# Minibinder variants against a putative Se/S carrier protein-like domain

The target is a putative Se/S carrier protein-like domain-containing protein from Eubacteriales, possibly a single domain of it: MDYGVITFTSTYGAIYAQKVLRGVADVLTMPVLREISLGCGIAVRFQPEDLDAVRAALAASTLKPGEYAFYGVTGSGGALRAERLP

The starting design is a 92-residue minibinder: SEEDVEMLGEEAKFYIKLTKSLINELRNGQEEAKIFPKDITLYFIRGGKREILKDMKEKIKTATGEEAKRMIKIAKEGIKALNELEKELNAL

The predicted pose of the binder on its target:
Amino acid sequence: MDYGVITFTSTYGAIYAQKVLRGVADVLTMPVLREISLGCGIAVRFQPEDLDAVRAALAASTLKPGEYAFYGVTGSGGALRAERLP
Amino acid sequence: SEEDVEMLGEEAKFYIKLTKSLINELRNGQEEAKIFPKDITLYFIRGGKREILKDMKEKIKTATGEEAKRMIKIAKEGIKALNELEKELNAL
């Protein structure tokens, strides 16, 4: 994957996750990709090498497993593809 | 609660900051504008206003009168700021 994306069931979850991930990984906040959802949600983008650290940090947080999901993203522009990660 | 007031404020600021970034990327022809073009950005702004209002309405059910006044003000100011950004986007 070229980068990872985390989606959230609520905007509050996304804001909290960004705070949790400070000092853990360099992350970028962005709208949810239309390839994942046509909604107006907020997502967090992270570098592929940070996947394990990001998983561990969210798992140790007060966010519940059903409140977020991981995607691997490949490609760019109109050829962008996203794949749900376990 | 005071935590609810703070989180609503953070939500509004988050939508405003991200919207400004998206508009700047579109204005400057940045590569990210291919992922988040004008129509997607507009949908995001409108969704953000809807989410702020929804969350404010839900949280005031358990707020004190003072907390409710603060949350209503936060939502009004956030939505007003997003309305101005929507006008800015439409002018591009």

The site spans a target helix (Thr11, Tyr12, Ile15, Lys19), a largely nonpolar strand surface (Thr29, Met30, Pro31, Ile42) and loops bearing Leu33, Arg34, Cys40, Gly77 and Leu80. Binder helix 1 lies across the helix and strands, while helices 2 and 3 and their connecting loop reach the target's loops.

Structures and outcomes here are computed rather than measured, so even plausible binding effects remain predictions. Each trial modifies the best design so far, called the baseline, and is compared with it.

## Trial 1: Gly47 to Ile

Replacing binder Gly47 with Ile is predicted to be strongly deleterious. This helix 3 glycine just grazes target Cys40, and the variant cannot be placed reliably. A bulky, branched side chain probably lacks room here. The baseline keeps Gly47.

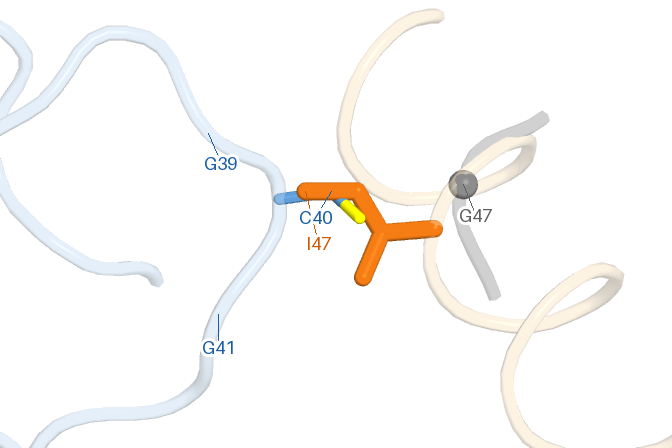
Gly47 to Ile, overlaid on the baseline pose near target Gly39, Cys40 and Gly41, with the old side chain gray, the new one orange and target residues blue. Throughout, dashed lines are the polar contacts of just the one model drawn; the discussion ignores those that don't recur across predictions.

## Trial 2: Tyr15 to Ile

With binder Tyr15 changed to Ile, the modelled interaction gets weaker. From helix 1, the tyrosine hydrogen-bonds to target Thr11 and rests against Thr11 and Ile42. Isoleucine lacks the hydroxyl, which may matter if nothing compensates, though the variant's placement is too uncertain to tell. Tyr15 stays.

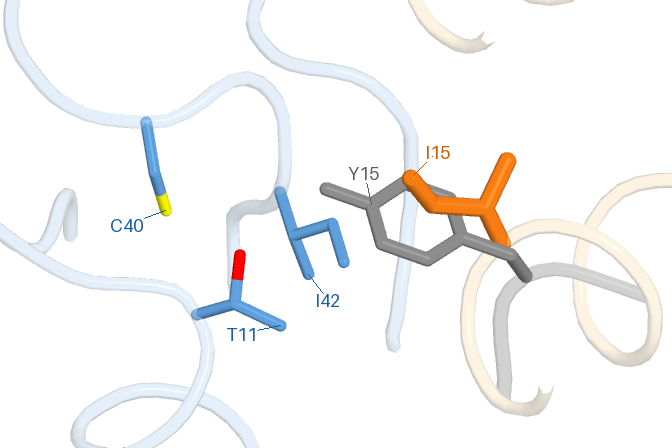
Tyr15 to Ile, beside target Thr11, Cys40 and Ile42.

## Trial 3: Phe14 to Leu

Changing binder Phe14 to Leu has a large positive predicted effect. The ring, on helix 1, contacts target Ile15, Gln18, Thr29 and Ile42, of which leucine keeps Thr29 and Ile42. Elsewhere, binder Glu10 meets target Ile15, binder Tyr15 hydrogen-bonds to the target Cys40 backbone, and binder Pro37 reaches target Arg34, although binder Leu18 leaves Thr29. The smaller side chain may let the whole binder settle better. Leu14 enters the baseline.

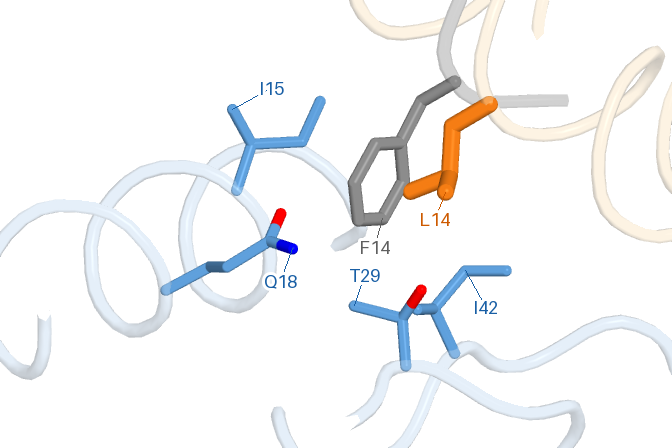
Phe14 to Leu, among target Ile15, Gln18, Thr29 and Ile42.

## Trial 4: Leu18 to Ile and Phe36 to Tyr

Together, binder Leu18 to Ile and Phe36 to Tyr are predicted to be neutral. On helix 1, Ile18 adds target Thr29, Pro31 and Ile42 to the existing Met30 contact. In the loop, Tyr36 keeps target Pro31 and Leu33 and hydrogen-bonds to the Pro31 backbone, but loses Met30. The added contacts bring no evident advantage, and neither replacement is kept.

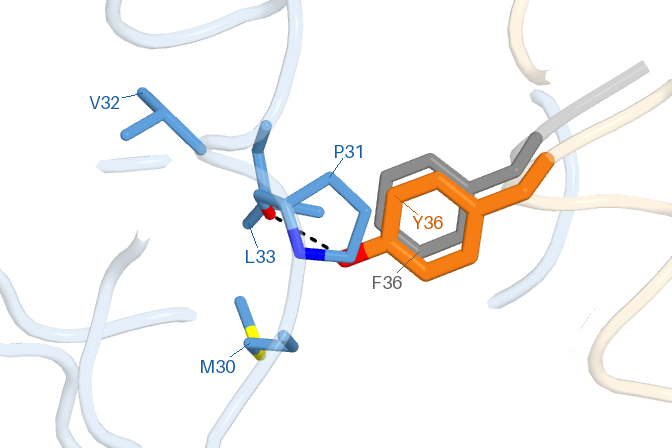
Phe36 to Tyr, alongside target Met30, Pro31, Val32 and Leu33.

## Trial 5: Glu10 to Gln and Glu31 to Lys

The predicted effect of binder Glu10 to Gln with Glu31 to Lys is negative. On helix 1, Gln10 still lies against target Ile15, but a hydrogen bond replaces the salt bridge to target Lys19. Position 31, on helix 2, has no stable target contact in either form. Losing the charge pair is a plausible cause, though it is not tested alone. Both glutamates stay.

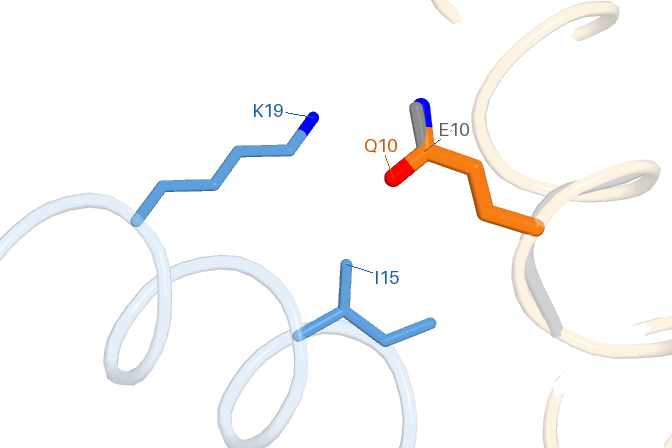
Glu10 to Gln, with target Ile15 and Lys19.

## Trial 6: Glu11 to His and Gly48 to Tyr

Binder Glu11 to His plus Gly48 to Tyr makes the modelled interaction much weaker. His11, on helix 1, keeps target Thr11 and adds Tyr12. Tyr48, on helix 3, presses against target Cys40 and Ile42, where glycine only skims Cys40. Meanwhile binder Tyr15 loses its bond to the Cys40 backbone, and binder Pro37 leaves target Arg34. The added bulk may shift the binder, and the pair is dropped.

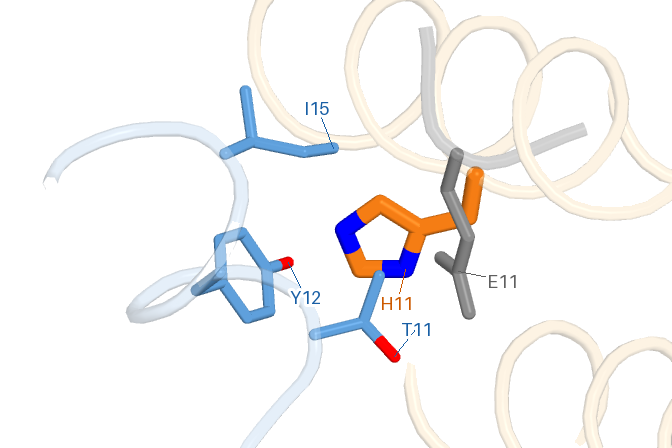
Glu11 to His, near target Thr11, Tyr12 and Ile15.

## Trial 7: Lys59 to Asp

Replacing binder Lys59 with Asp is predicted to be beneficial. Either residue reaches from helix 3 to target Tyr12, but aspartate also forms a hydrogen bond with it. A carboxylate is a good acceptor for a tyrosine hydroxyl, which likely explains the gain. Binder Glu11 now meets Tyr12 too, and binder Leu14 reaches target Ile15. Asp59 is carried forward.

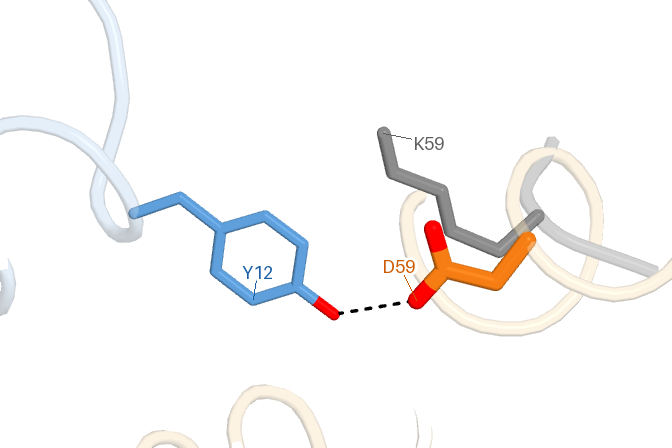
Lys59 to Asp, next to target Tyr12.

## Trial 8: Lys34 to Glu and Asp55 to Ser

Combining binder Lys34 to Glu with Asp55 to Ser has a strongly negative predicted effect. In the baseline, Lys34 on helix 2 contacts target Gly77 and bonds through its own backbone to target Arg34, while Asp55 on helix 3 lies against target Tyr12. The variant has no dependable binding geometry, and the charge reversal, the shorter side chain or both could be responsible. Neither is kept.

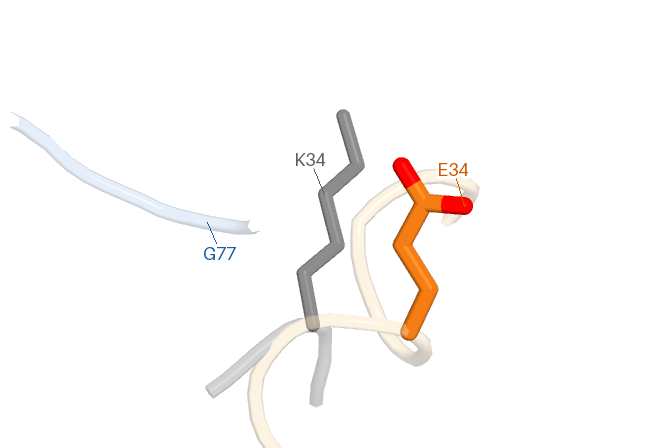
Lys34 to Glu, overlaid on the baseline pose near target Gly77.

## Trial 9: Tyr15 to Val

Binder Tyr15 to Val leaves the modelled interaction about the same. Valine only brushes target Ile42 and gives up the hydrogen bonds to target Thr11 and the Cys40 backbone. However, binder Glu51 now bonds to Thr11, including its backbone. Such compensation may explain the contrast with isoleucine, which is tested on a different baseline. Tyr15 is retained.

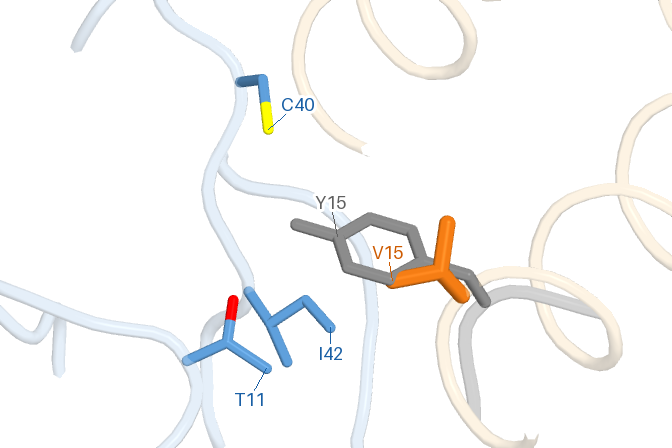
Tyr15 to Val, beside target Thr11, Cys40 and Ile42.

## Trial 10: Glu10 to Tyr and Gly47 to Ser

Binder Glu10 to Tyr with Gly47 to Ser is predicted to be deleterious. Tyr10 keeps target Ile15 but loses the salt bridge to Lys19, and Ser47 lightly touches target Cys40 and Gly41. Bonds appear at target Thr11 and Tyr12, while contacts with Met30, Arg34 and Leu80 are lost. Either the missing charge or crowding at position 47 would fit earlier trials. The baseline stands.

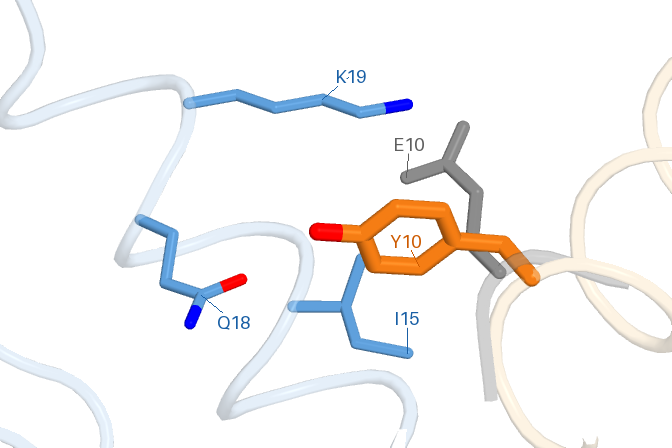
Glu10 to Tyr, with target Ile15, Gln18 and Lys19.

## Trial 11: Leu8 to Ile

The predicted effect of binder Leu8 to Ile is negligible. Both isomers make only glancing contact from helix 1 to target Tyr12, so branching probably matters little here. Leu8 stays.

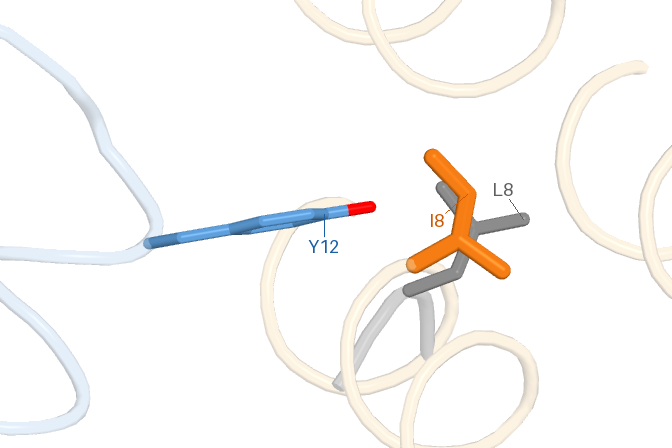
Leu8 to Ile, near target Tyr12.

## Trial 12: Glu25 to Ala and Tyr43 to Asn

With binder Glu25 to Ala and Tyr43 to Asn, the modelled interaction gets stronger. Position 25, on helix 1, makes no lasting target contact either way. On helix 3, Tyr43 rests on target Gly39, whereas Asn43 just reaches Cys40.

Binder Glu31 gains a hydrogen bond to the target Gly77 backbone, and binder Glu51 gains another to target Thr11. Binder Tyr15 and Phe44 lose their Cys40 contacts, and binder Phe36 leaves target Met30. Removing the ring may let the binder reseat, but neither replacement can be credited alone. Both join the baseline.

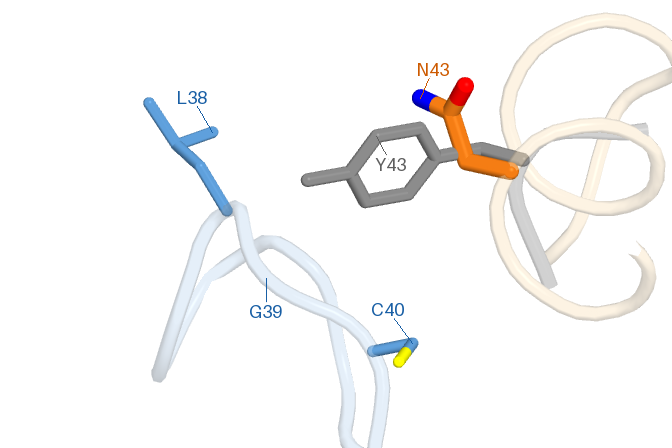
Tyr43 to Asn, by target Leu38, Gly39 and Cys40.

## Trial 13: Asp55 to Val and Asp59 to Val

Changing binder Asp55 and Asp59 to Val weakens the modelled interaction. Val55 still sits against target Tyr12, but Val59 hardly reaches it and cannot hydrogen-bond to its hydroxyl. Binder Glu51 also loses its bond to target Thr11. This suggests that Tyr12 prefers a polar partner, and both aspartates remain.

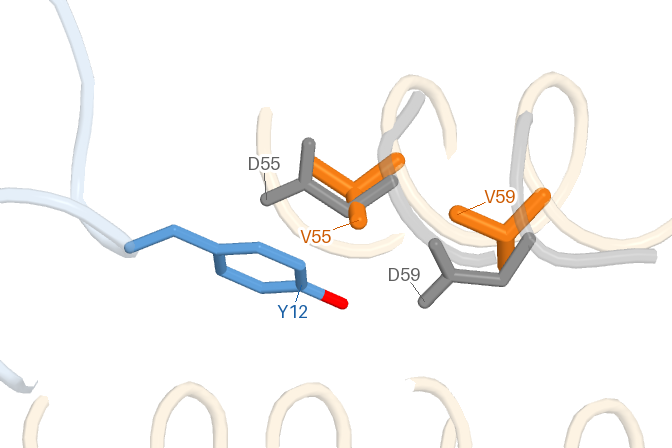
Asp55 to Val and Asp59 to Val, with target Tyr12.

## Trial 14: Ile35 to Met

Binder Ile35 to Met is predicted to be neutral. On helix 2, isoleucine contacts target Gly77 and Leu80, while methionine keeps only Leu80. The backbone bond from binder Lys34 to target Arg34 also disappears, apparently at little cost. Ile35 stays.

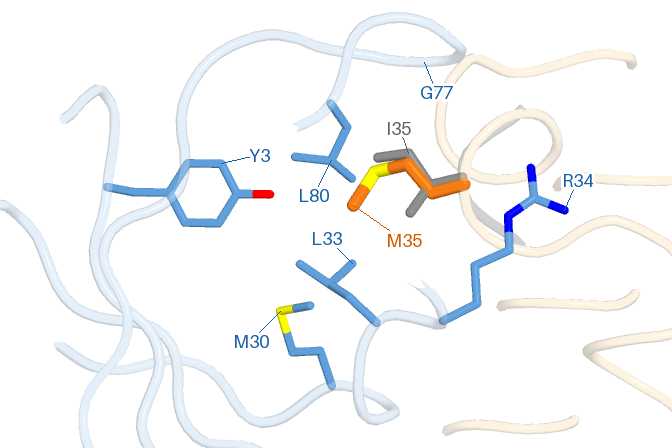
Ile35 to Met, among target Leu33, Arg34, Gly77 and Leu80.

## Trial 15: Thr19 to Ala and Asp59 to Ala

Replacing binder Thr19 and Asp59 with Ala has a negative predicted effect. Position 19, on helix 1, has no persistent target contact before or after, whereas Ala59 loses both the hydrogen bond and the packing with target Tyr12. That loss is the likelier cause, though a contribution from Ala19 cannot be excluded. The baseline is unchanged.

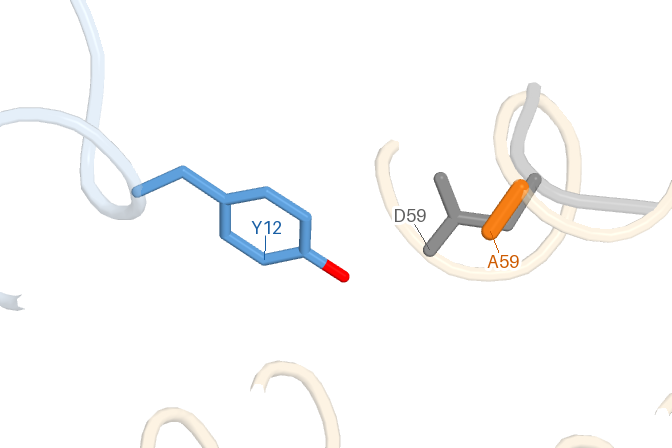
Asp59 to Ala, near target Tyr12.

## Trial 16: Ile35 to Thr

The modelled interaction hardly changes with binder Ile35 to Thr. Packing against target Gly77 and Leu80 gives way to faint contacts with these and with target Leu33 and Arg34. Together with the methionine result, this suggests a tolerant position. The baseline keeps Ile35.

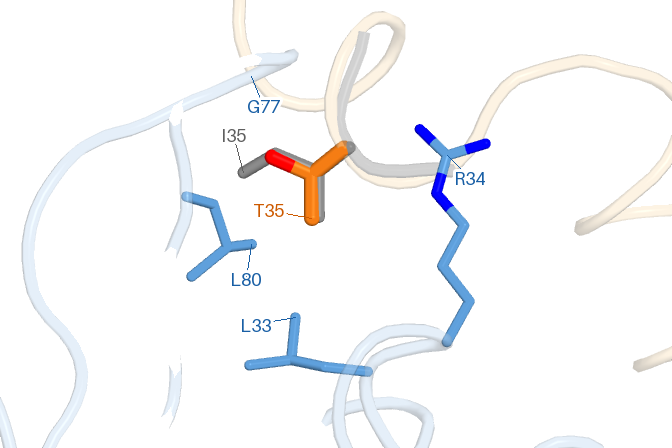
Ile35 to Thr, among target Leu33, Arg34, Gly77 and Leu80.

## Trial 17: Glu51 to Asn

Binder Glu51 to Asn has a neutral predicted effect. The shorter helix 3 side chain loses its hydrogen bond to target Thr11 and only skims Thr11 and Cys40. Binder Tyr15 switches its bond from Thr11 to the Cys40 backbone, so the polar contacts here appear interchangeable. Glu51 stays.

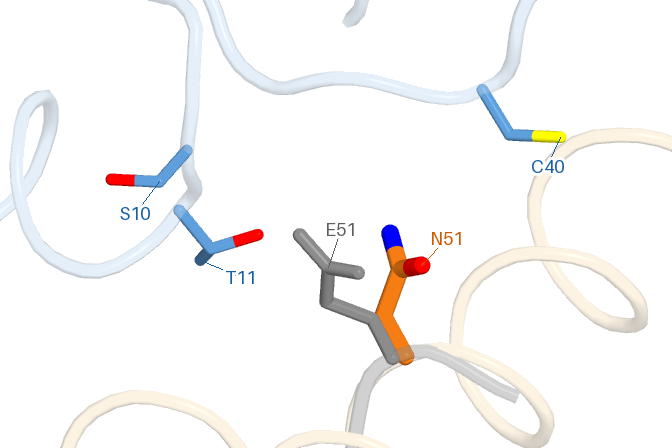
Glu51 to Asn, with target Ser10, Thr11 and Cys40.

## Trial 18: Met7 to Phe and Leu18 to Phe

Replacing binder Met7 and Leu18 with Phe is predicted to be highly deleterious. Along helix 1, Met7 lies against target Tyr12 and Ile15, and Leu18 against target Thr29 and Met30. No reliable arrangement emerges for the variant. A rigid ring may be too bulky at either position or both, and the pair is dropped.

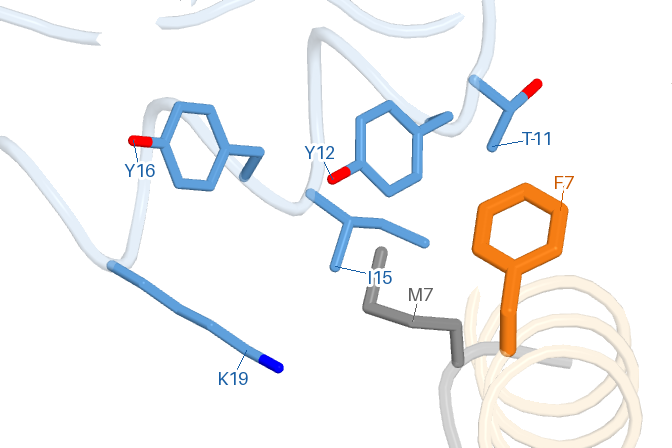
Met7 to Phe, near target Thr11, Tyr12, Ile15, Tyr16 and Lys19.

## Trial 19: Leu18 to Ile and Asn43 to Arg

Binder Leu18 to Ile with Asn43 to Arg leaves predicted binding about level. Ile18 adds target Pro31 and Ile42 to Thr29 and Met30, while Arg43 only grazes target Leu38 and Cys40. Binder Leu14 loses target Ile15 and binder Glu51 its bond to target Thr11, perhaps offsetting the gains. Neither replacement is kept.

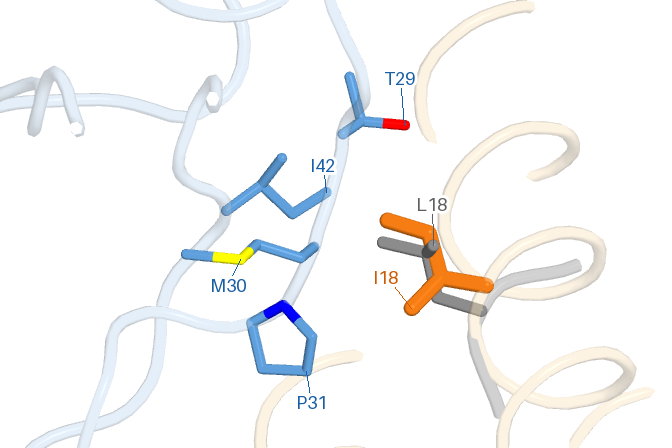
Leu18 to Ile, beside target Thr29, Met30, Pro31 and Ile42.

## The resulting design

The best design is that of trial 12, which carries Phe14 to Leu, Glu25 to Ala, Tyr43 to Asn and Lys59 to Asp. Its modelled interaction is much stronger than the starting design's, and its interface is predicted with confidence.

Its sequence is: SEEDVEMLGEEAKLYIKLTKSLINALRNGQEEAKIFPKDITLNFIRGGKREILKDMKEDIKTATGEEAKRMIKIAKEGIKALNELEKELNAL

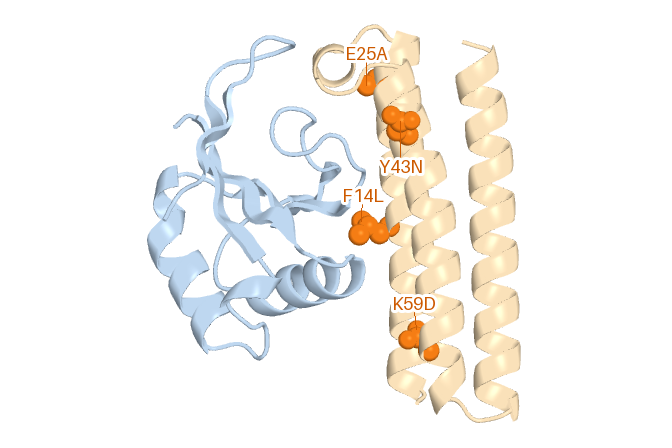
The final complex, with the target pale blue, the binder pale orange and side chains that differ from the start as orange spheres.

## What this target wants from a binder

The predictions favor a nonpolar face of moderately sized side chains on helix 1. Binder Met7, Leu14, Leu18 and Leu22 cover the target's helix and strands, with leucine much preferred to phenylalanine at position 14. Binder Phe36, Pro37, Ile40 and Phe44 extend this surface over target Pro31, Leu33, Arg34 and Ile42.

Around that core, they favor aspartate at binder position 59 to hydrogen-bond with target Tyr12. Paired replacements suggest, less firmly, keeping binder Glu10 opposite target Lys19, retaining binder Lys34 and Asp55, and using Ala25 together with Asn43. Binder positions 8, 35 and 51 tolerate the alternatives tried, while position 15 depends on the side chain or its surroundings.

The main thing to avoid appears to be added bulk: at binder Gly47 beside target Cys40, and possibly at Gly48, Met7 and Leu18. Extra contacts alone do not ensure stronger predicted binding.